Target, 5-hydroxyisourate hydrolase from Candidatus Kentron sp. LFY: MMNISVHILDMADGRGATEVPIRLEREISPGQSIVVFVGITLPDGRRMDLLPKKAPMGIYRMIIDSGAYFARRDIVARFPRILITFRADQDVNYHLPVYIGPHAFQTYRGS

Starting binder, a 125-residue nanobody: QVQLVESGGGSVQAGGSLRLSCAASGNTYRIILMGWFRQGPGKEREGVASIVTYFGDTYYTDSVKGRFTISQDNAKNTIYLQMNSLKPEDTAMYFCAGAEYGYLSPLDPAGYKYWGRGTQVTVSS

Folding the sequences together gives this model.
């Protein structure tokens, strides 16, 4: 069953970025998307089940409110929101690791 | 760990306005969805309006569109429901609710973890 999961890590200490607001969208046509999931990361920086049952394949977009995370630490992030668009077109788990810092972020295909 | 306290309910004549407030306290960073629900006499609890706190998306049930507005003041950890052009069928106990995550149904009460005690709204003709 197709699934999307995320693990957000703080670049400064390599630990999970706790309680980061995230939003997952699916593109339904050019310029039009629907909200699929909203939530916060768990204390270890993870959310493992971002899709409801029987979610369609397609183009998904993850929005990460990195700014809210760093603001709680009295840090103004250069990247207050991070947007990652990716294709989910196979019946597999799409795991998205994301390292965040105030002045940089990095993601790659996990697994 | 999150507490929700509603205020602003009362009695008003049809056509009037009321503004409900819901103050959140505790670990408010955990709340991504907040909403207003209502339960009228002999009816099931239904979603009225909701807002995604960090992202600003708003949702309304059809019967209140154009009349009700949900808004937030993040500095006070408070959401509001401005209710205009009130009708007798808006009479209900209104509840504030919060959630740490949500799927595609932001007006479904089953998706909400934290609940206030409710505030009564009565609209007379």
């Amino acid at each position: 069953m197709m699934n999307i999961s995320v693990h957000i890590l703080d670049m400064a200490d390599g630990r999970g970025a706790t309680e980061v607001p995230i939003r997952l969208e699916r593109e339904i046509s050019p310029g039009q998307s629907i909200v699929v999931f909203v939530g916060i990361t768990l204390p270890d920086g993870r959310r493992m089940d971002l899709l409801p049952k029987k979610a369609p394949m397609g183009i998904y977009r993850m929005i990460i409110d990195s700014g809210a995370y760093f603001a709680r630490r009295d840090i103004v992030a250069r990247f207050p929101r991070i947007l990652i668009t990716f294709r989910a077109d196979q019946d597999v788990n799409y795991h998205l690791p994301v390292y965040i810092g105030p002045h940089a972020f990095q993601t790659y295909r996990g697994s | 760990q999150v507490q929700l306290v509603e205020s602003g309910g009362g009695s008003v004549q049809a056509g009037g306005s009321l503004r409900l407030s819901c103050a959140a306290s505790g670990n408010t960073y955990r709340i991504i969805l907040m909403g207003w629900f209502r339960q009228g006499p002999g009816k099931e609890r239904e979603g009225v309006a909701s807002i995604v706190t960090y992202f600003g998306d708003t949702y309304y049930t059809d019967s209140v569109k154009g009349r009700f507005t949900i808004s937030q003041d993040n500095a006070k950890n408070t959401i509001y429901l401005q209710m205009n052009s009130l009708k007798p069928e808006d009479t209900a106990m209104y509840f504030c609710a919060g959630a740490e995550y949500g799927y595609l149904s932001p007006l479904d009460p089953a998706g909400y973890k934290y609940w206030g005690r409710g505030t009564q709204v009565t609209v007379s003709s």

The site centers on a largely hydrophobic target strand, Val35 to Ile40. Nearby on the target lie a strand bearing Glu19, Pro21 and Arg23, a loop from Asp49 to Pro52, and the helical residues Ala68 and Arg72. All three of the nanobody's binding loops, CDR1 to CDR3, reach this surface. Numbering runs sequentially along each chain, without an antibody scheme.

Every structure here is computed, and every effect on binding is judged from those models rather than measured. Each variant mutates the baseline, the best binder so far, and is compared with it.

## Variant 1

Binder Ile32 rests on target Pro21, Val38 and Gly39, and binder Val52 also touches Val38. Do Ile32Leu and Val52Gly raise, lower or preserve binding?

They lower predicted binding sharply. Leu32 trades target Pro21 for Ile40, Gly52 makes no lasting contact, and binder Glu100 loses its backbone hydrogen bond to target Ile40. Thinner packing around Val38 may be responsible, though either mutation could contribute.

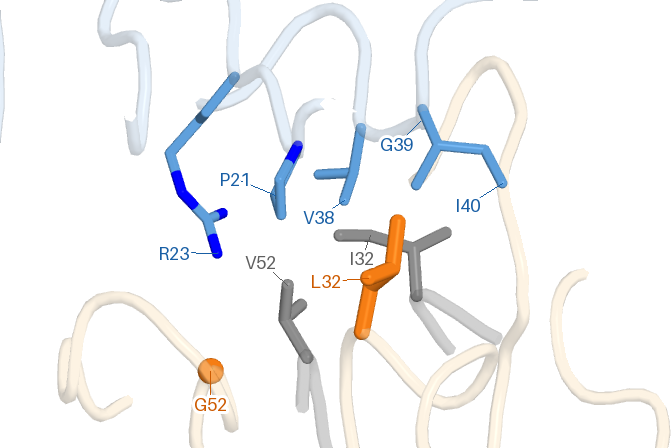
Ile32Leu and Val52Gly near target Pro21, Val38 and Ile40, with old side chains gray, new ones orange and target residues blue. These views use one predicted model apiece and draw its polar contacts as dashes; only those that persist from model to model count as bonds in the text.

## Variant 2

Binder Ile32 shares target Pro21 with CDR2's Tyr54, which also touches target Ala68 and makes a backbone hydrogen bond to Arg81. Can you tell whether Ile32Val with Tyr54Trp improves affinity?

Predicted affinity drops steeply, and the model cannot place the binder reliably. Shrinking one side chain while enlarging the other may spoil their joint fit around Pro21.

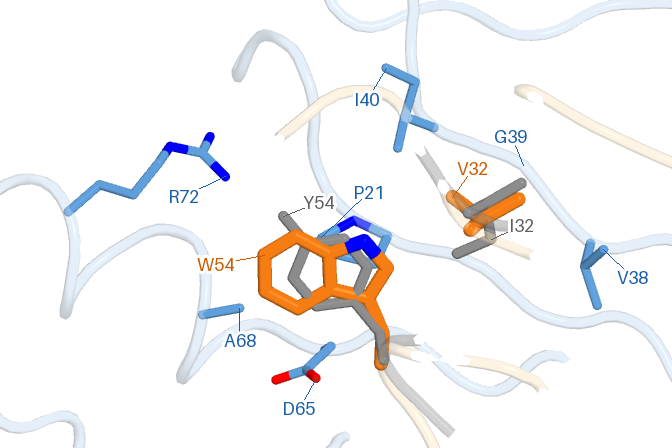
Tyr54Trp and Ile32Val near target Pro21, Val38 and Ala68.

## Variant 3

Binder Tyr59 grazes target Val35, while Gly102 in CDR3 bonds backbone to backbone with target Val38. Would Tyr59Pro and Gly102Leu compromise the binder's hold?

Yes, severely in the prediction, which yields no trustworthy arrangement of the complex. Proline might distort the backbone beside CDR2, or leucine might fit poorly against the target strand.

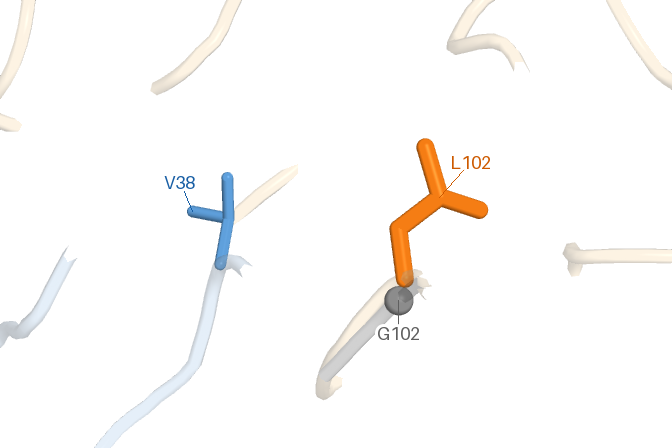
Gly102Leu beside target Val38.

## Variant 4

In CDR1, Tyr29 leans on target Arg72 and Leu33 on target Val38. In what direction, if any, would Tyr29Trp and Leu33Phe move binding?

Far downward, as computed. The binder finds no convincing position, so there are no new contacts to read. Both side chains grow, which may crowd the loop.

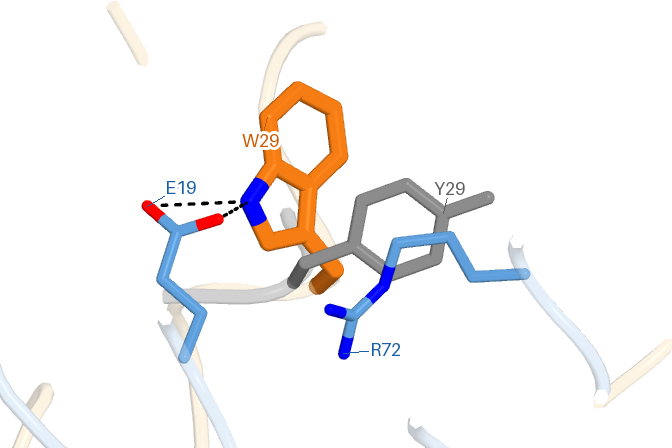
Tyr29Trp near target Glu19 and Arg72.

## Variant 5

Binder Tyr29 touches target Arg72, whereas Pro106 in CDR3 has no regular partner. Would you expect Tyr29Arg and Pro106Leu to loosen the hold?

No, the predicted hold tightens, and both mutations enter the baseline. Arg29 lies against Arg72 despite their like charges, and Leu106 makes no consistent contact. Binder Leu104 exchanges packing on target Val36 for a backbone hydrogen bond with it and reaches Pro52, while binder Leu33 and Glu100 lose their contacts. Removing proline may let CDR3 pair differently with the strand, but neither mutation is tested alone.

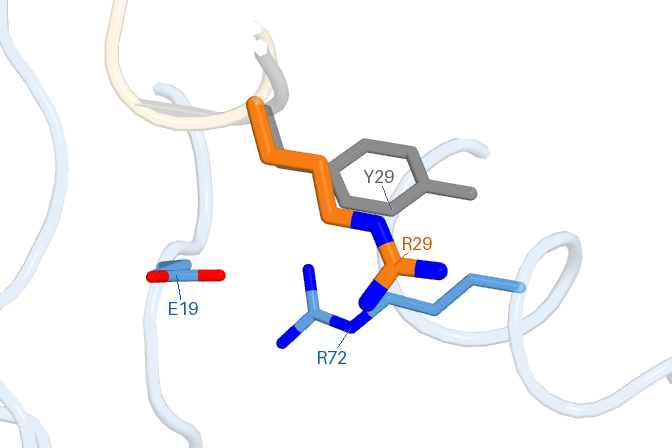
Tyr29Arg near target Glu19 and Arg72.

## Variant 6

Binder Tyr59 still brushes target Val35, and binder Gly102 pairs with the backbone of target Val38. Do Tyr59Lys and Gly102Asp raise, lower or preserve binding?

They greatly lower modelled binding. Asp102 keeps the backbone bond, but Lys59 finds no stable partner and binder Leu104 loses its bond to target Val36. A negative charge beside this hydrophobic strand is plausibly costly, since it must shed water without a compensating partner.

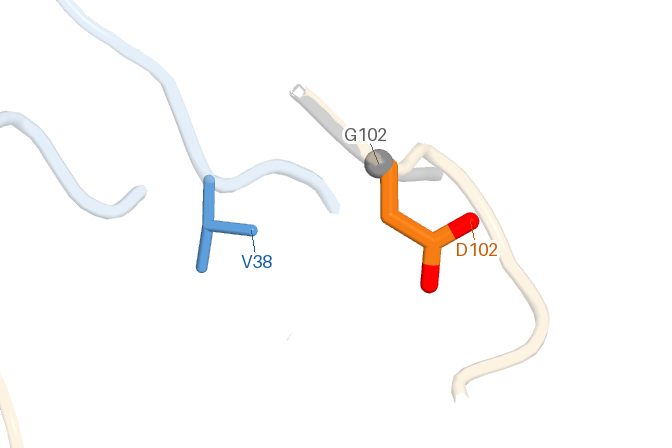
Gly102Asp beside target Val38.

## Variant 7

Binder Val52 touches target Val38, and binder Leu104 contacts target Pro52 while bonding to the Val36 backbone. Could you say whether Val52Leu and Leu104Gly improve affinity?

Yes, predicted affinity improves, and both are carried forward. Leu52 stays on Val38, and Gly104 gives up Pro52 but retains the hydrogen bond. This suggests that position 104 matters mainly for its backbone, while leucine may fill the space at 52 better.

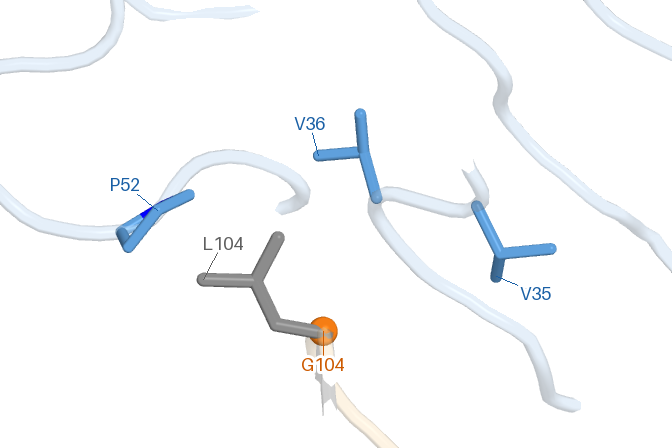
Leu104Gly near target Val35, Val36 and Pro52.

## Variant 8

Binder Arg29 now forms a salt bridge with target Glu19 as well as touching Arg72, and binder Ile32 covers target Pro21, Val38 and Gly39. Are Arg29His and Ile32Leu likely to compromise the hold?

Yes, the modelled hold is much weaker. His29 offers Glu19 a hydrogen bond in place of the salt bridge and leaves Arg72. Leu32 keeps the old contacts and adds target Ile40. The lost charge pairing may matter, and a second setback with Leu32 suggests that isoleucine's shape does too.

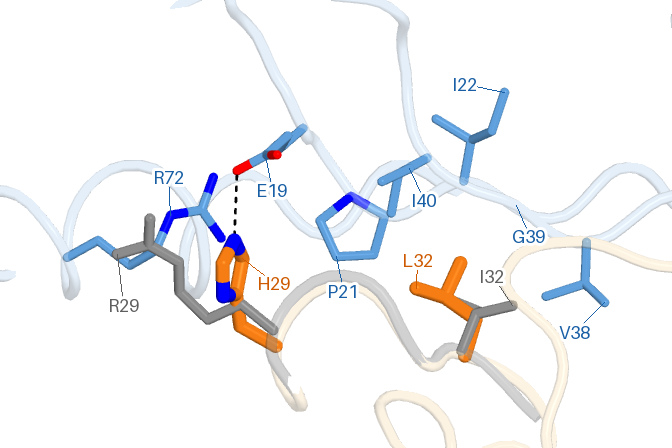
Ile32Leu and Arg29His near target Glu19, Pro21, Val38 and Arg72.

## Variant 9

Binder Leu33 now has no persistent contact, and binder Gly102 meets target Val38 through its backbone. Which way, if at all, would Leu33Val and Gly102Val move binding?

Upward, by prediction, making this the new baseline. Val33 still lacks a partner and Val102 keeps the same bond, so the contacts do not explain the gain. Valine favors an extended backbone more than leucine or aspartate does, which might steady the pairing at 102.

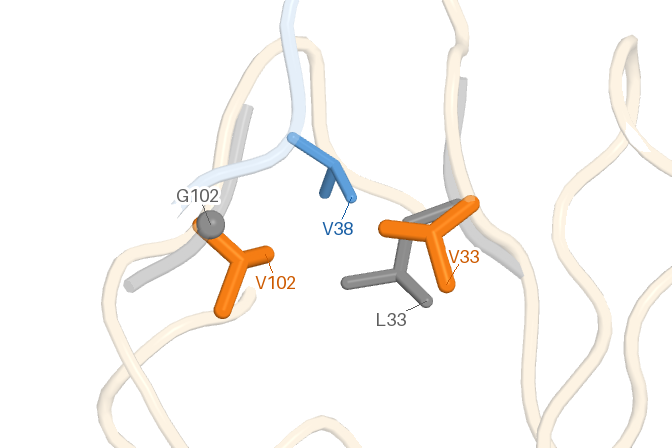
Gly102Val and Leu33Val with target Val38.

## Variant 10

In CDR2, Phe55 nestles among target Pro21, Ile22, Arg23, Ile63, Asp65 and Arg81, while binder Asp57 forms a salt bridge with Arg23. Would you expect Phe55Tyr and Asp57Gln to loosen the hold?

Yes, it loosens in the model. Tyr55 hydrogen-bonds to the target backbone at Pro21, Arg23 and Ile63, but Gln57 loses touch with Arg23. The new bonds may not repay the cost of burying a hydroxyl and giving up the salt bridge.

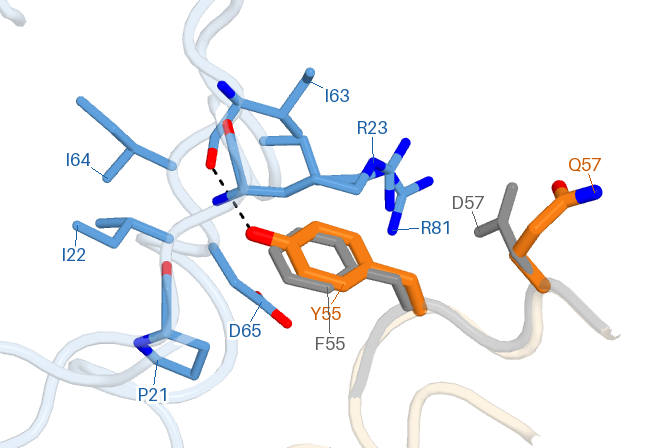
Phe55Tyr and Asp57Gln near target Pro21, Arg23 and Ile63.

## Variant 11

Binder Arg29 engages target Glu19 and Arg72, and binder Leu52 now lies against target Arg23 and Val38. Do Arg29Gly and Leu52Ile raise, lower or preserve binding?

They lower computed binding. Gly29 has no side chain to reach the target, and Ile52 keeps only Val38. Binder Val33 gains contact with Val38, apparently too little to offset the lost salt bridge and packing.

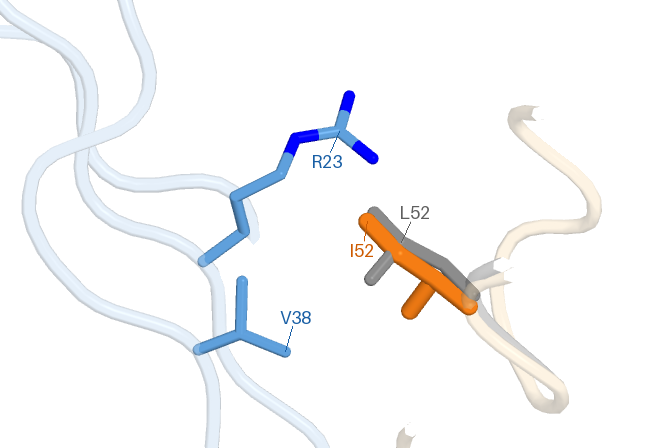
Leu52Ile near target Arg23 and Val38.

## Variant 12

Binder Asp57 pairs with target Arg23. In CDR3, Tyr103 sits against target Phe37, Leu50, Leu51 and Pro52 and hydrogen-bonds to the Asp49 backbone. Can you tell whether Asp57Ser and Tyr103Leu improve affinity?

Predicted affinity is about steady, so the baseline stays. Ser57 hydrogen-bonds to Arg23, and Leu103 retains Phe37, Leu51 and Pro52, while binder Val33 and Val102 settle onto target Val38. Each replacement seems to preserve the core of the old residue's job.

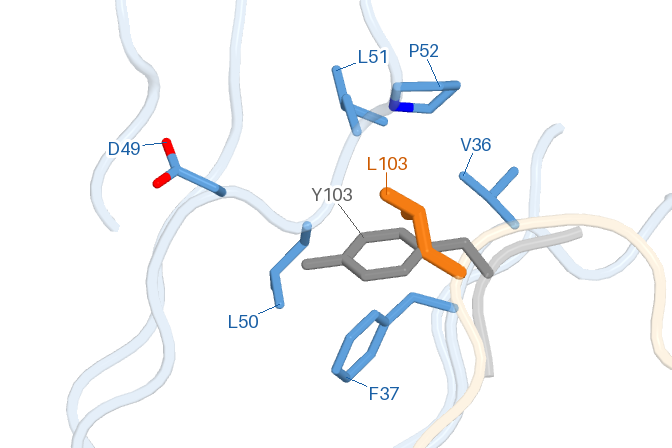
Tyr103Leu near target Phe37 and the Asp49 to Pro52 loop.

## Variant 13

Binder Tyr54 contacts target Pro21, Ala68 and Arg81, and binder Gly104 bonds to the backbone of target Val36. Would Tyr54Val and Gly104Val compromise the hold?

Yes, the expected hold weakens greatly. Val54 reaches only Pro21, whereas Val104 keeps its bond and adds target Pro52. The lost contacts point toward the missing aromatic ring, though position 104 may also prefer glycine's flexibility.

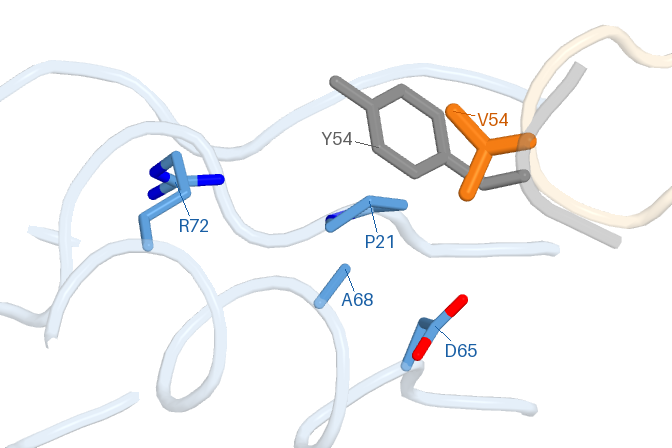
Tyr54Val near target Pro21 and Ala68.

## Variant 14

Binder Ile32 spans target Pro21, Val38 and Gly39, while binder Leu106 just skims Val38. In what direction, if any, would Ile32Ala and Leu106Asp move binding?

Steeply downward in the prediction. Ala32 touches only Gly39, and Asp106 has no lasting contact. Binder Arg30 also loses its salt bridge to target Glu19, and binder Tyr59 leaves target Val35. Alanine probably leaves a gap between the target's strands, and the added charge may compound the damage.

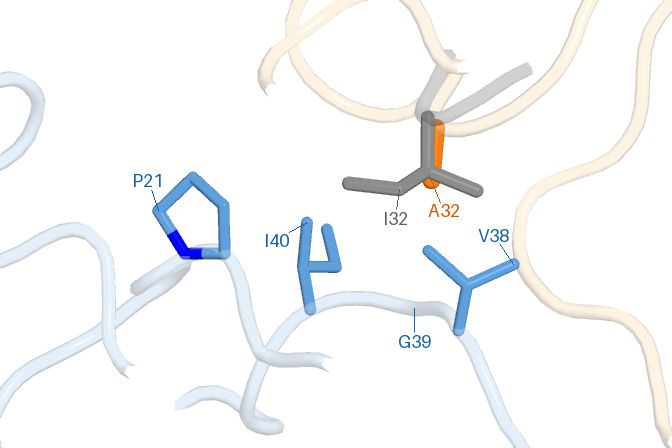
Ile32Ala near target Pro21, Val38 and Gly39.

## Variant 15

Binder Ile32 and Phe55 both touch target Pro21, the first extending to Val38 and the second to Ile63. Would you expect Ile32Lys and Phe55Tyr to loosen the hold?

Yes, the predicted hold loosens a great deal. Lys32 touches only target Ile40, and Tyr55 again bonds to the target backbone. Binder Arg30 loses target Glu19 and Ile40, and binder Arg29 leaves target Arg72. A charge in the hydrophobic seat at 32 likely unsettles CDR1.

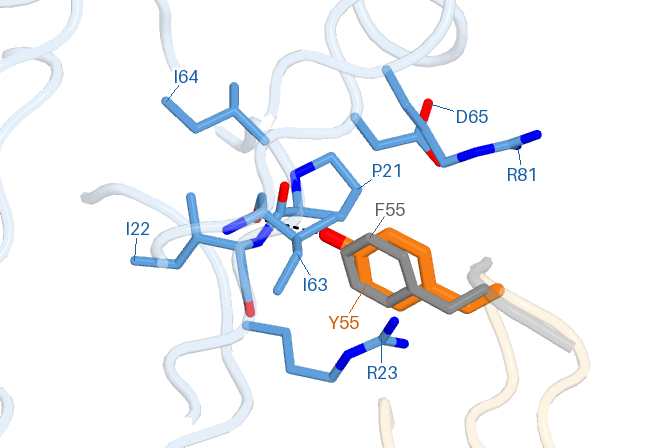
Phe55Tyr near target Pro21, Ile22 and Ile63.

## Variant 16

Binder Phe55 fills the patch around target Pro21 and Ile63, and binder Tyr103 bridges target Phe37 and the Asp49 to Pro52 loop. Do Phe55Leu and Tyr103Trp raise, lower or preserve binding?

They lower it substantially, as modelled. Leu55 loses target Pro21, Ile22 and Ile63. Trp103 keeps Phe37 and bonds to the backbone of target Asp49 and Leu50, but no longer packs against that loop. Hydrogen bonds appear a poor substitute for the lost nonpolar contact.

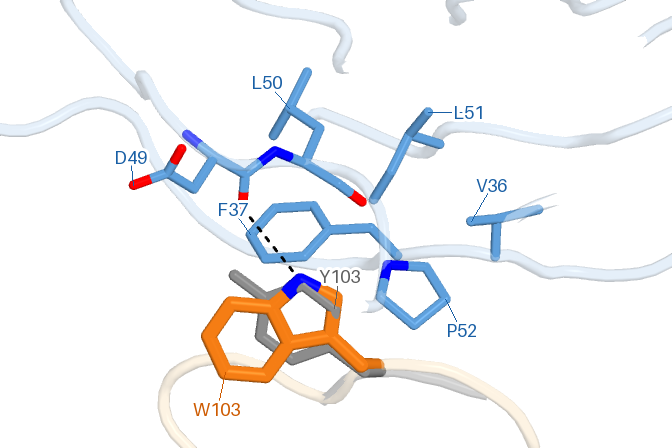
Tyr103Trp near target Phe37, Asp49 and Leu50.

## Variant 17

Binder Asp57 balances the charge of target Arg23, and binder Tyr103 bonds to the target Asp49 backbone while covering the adjoining loop. Could you say whether Asp57Tyr and Tyr103Phe improve affinity?

No, computed affinity drops. Tyr57 rests on Arg23 without a salt bridge, and Phe103 loses the Asp49 bond and target Pro52. Since variant 12 tolerates losing that bond, the likelier costs are Pro52 and the polar partner for Arg23.

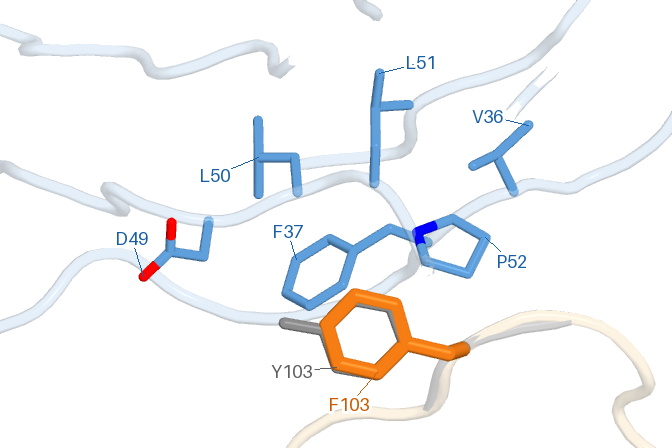
Tyr103Phe near target Phe37, Asp49 and Pro52.

## Variant 18

Binder Phe55 reaches target Pro21, Ile22 and Ile63 among others, while binder Tyr103 lies along target Phe37 and Asp49 to Pro52. Are Phe55Met and Tyr103Arg likely to compromise the hold?

Unlikely; the predicted hold stays about the same, and the baseline is retained. Met55 keeps target Pro21, Ile22, Arg23 and Ile63, and Arg103 reproduces tyrosine's packing and hydrogen bond. Binder Val33, Val102 and Leu106 also gain contact with target Val38. Long, flexible side chains can apparently stand in for these rings.

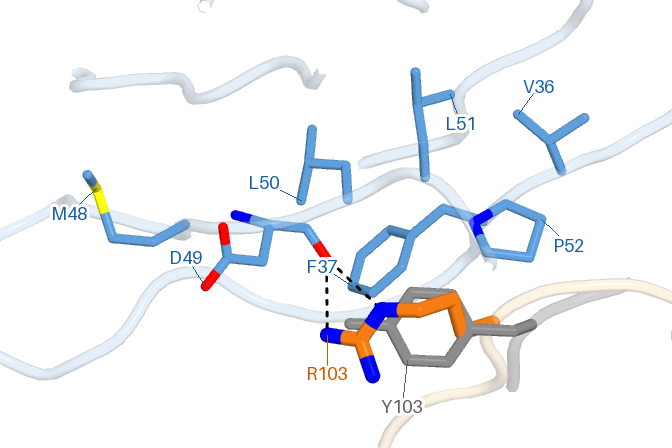
Tyr103Arg near target Phe37 and the Asp49 to Pro52 loop.

## Variant 19

The binder's Phe55 ring lies on target Pro21, Ile22 and Ile63, and its Tyr103 ring on target Phe37 and Leu50 to Pro52. Which way, if at all, would Phe55Leu and Tyr103Ser move binding?

Far downward, by prediction. Leu55 holds only target Arg23, Asp65 and Arg81, and Ser103 scarcely reaches target Val36 and Phe37. Both positions surrender hydrophobic contacts that variant 18 preserves, which probably explains the difference.

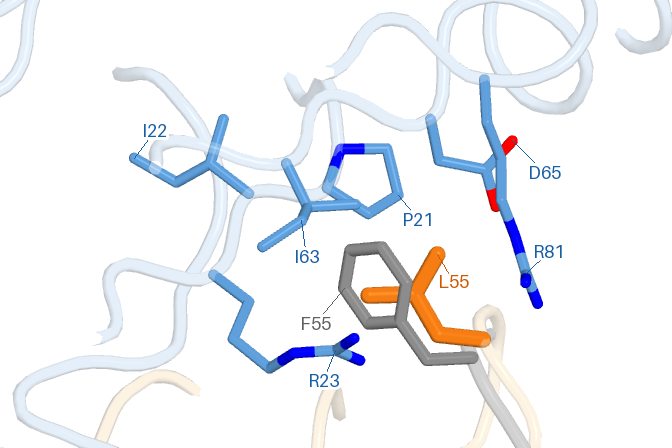
Phe55Leu near target Pro21, Arg23, Ile63 and Asp65.

## The final design

The best design is variant 9, which carries Tyr29Arg, Leu33Val, Val52Leu, Gly102Val, Leu104Gly and Pro106Leu. It is predicted to bind far better than the starting nanobody, and its interface is modelled with confidence.

Final sequence: QVQLVESGGGSVQAGGSLRLSCAASGNTRRIIVMGWFRQGPGKEREGVASILTYFGDTYYTDSVKGRFTISQDNAKNTIYLQMNSLKPEDTAMYFCAGAEYVYGSLLDPAGYKYWGRGTQVTVSS

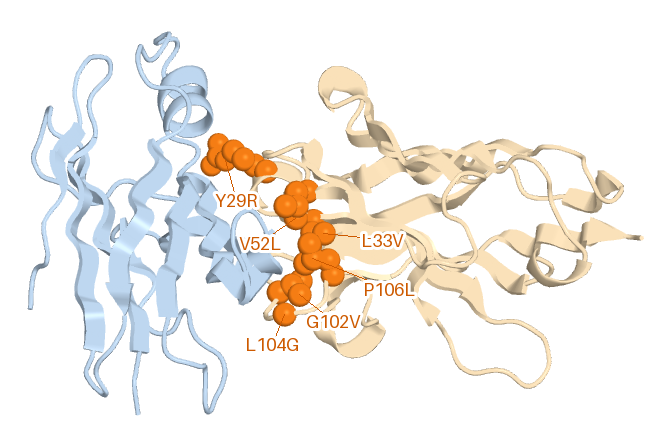
The final complex, with the target pale blue, the binder pale orange and the side chains that differ from the start as orange spheres.

Because the mutations come in pairs, preferences at single positions are inferences. The predictions favor a CDR3 whose backbone pairs with target Val36 and Val38, here through Gly104 and Val102, with leucine replacing proline at 106. Binder position 103 needs enough reach to cover target Phe37, Leu51 and Pro52, as tyrosine, leucine and arginine all do.

Around target Pro21 and Val38, the models favor closely fitted nonpolar packing from binder Ile32, Leu52 and Tyr54, with phenylalanine or methionine at 55. At the edges, they favor binder Arg29 and Arg30 opposite target Glu19, and a small polar residue, aspartate or serine, at 57 opposite target Arg23.

The predictions argue against replacing binder Ile32, putting aspartate at 102 or 106 beside the hydrophobic strand, and shrinking side chains until they lose their patch, as with Gly52, Val54, Leu55 or Ser103. Tryptophan at 29, 54 or 103 also appears only in variants predicted to be much weaker. On this target, extra side-chain hydrogen bonds do not seem to repay lost packing.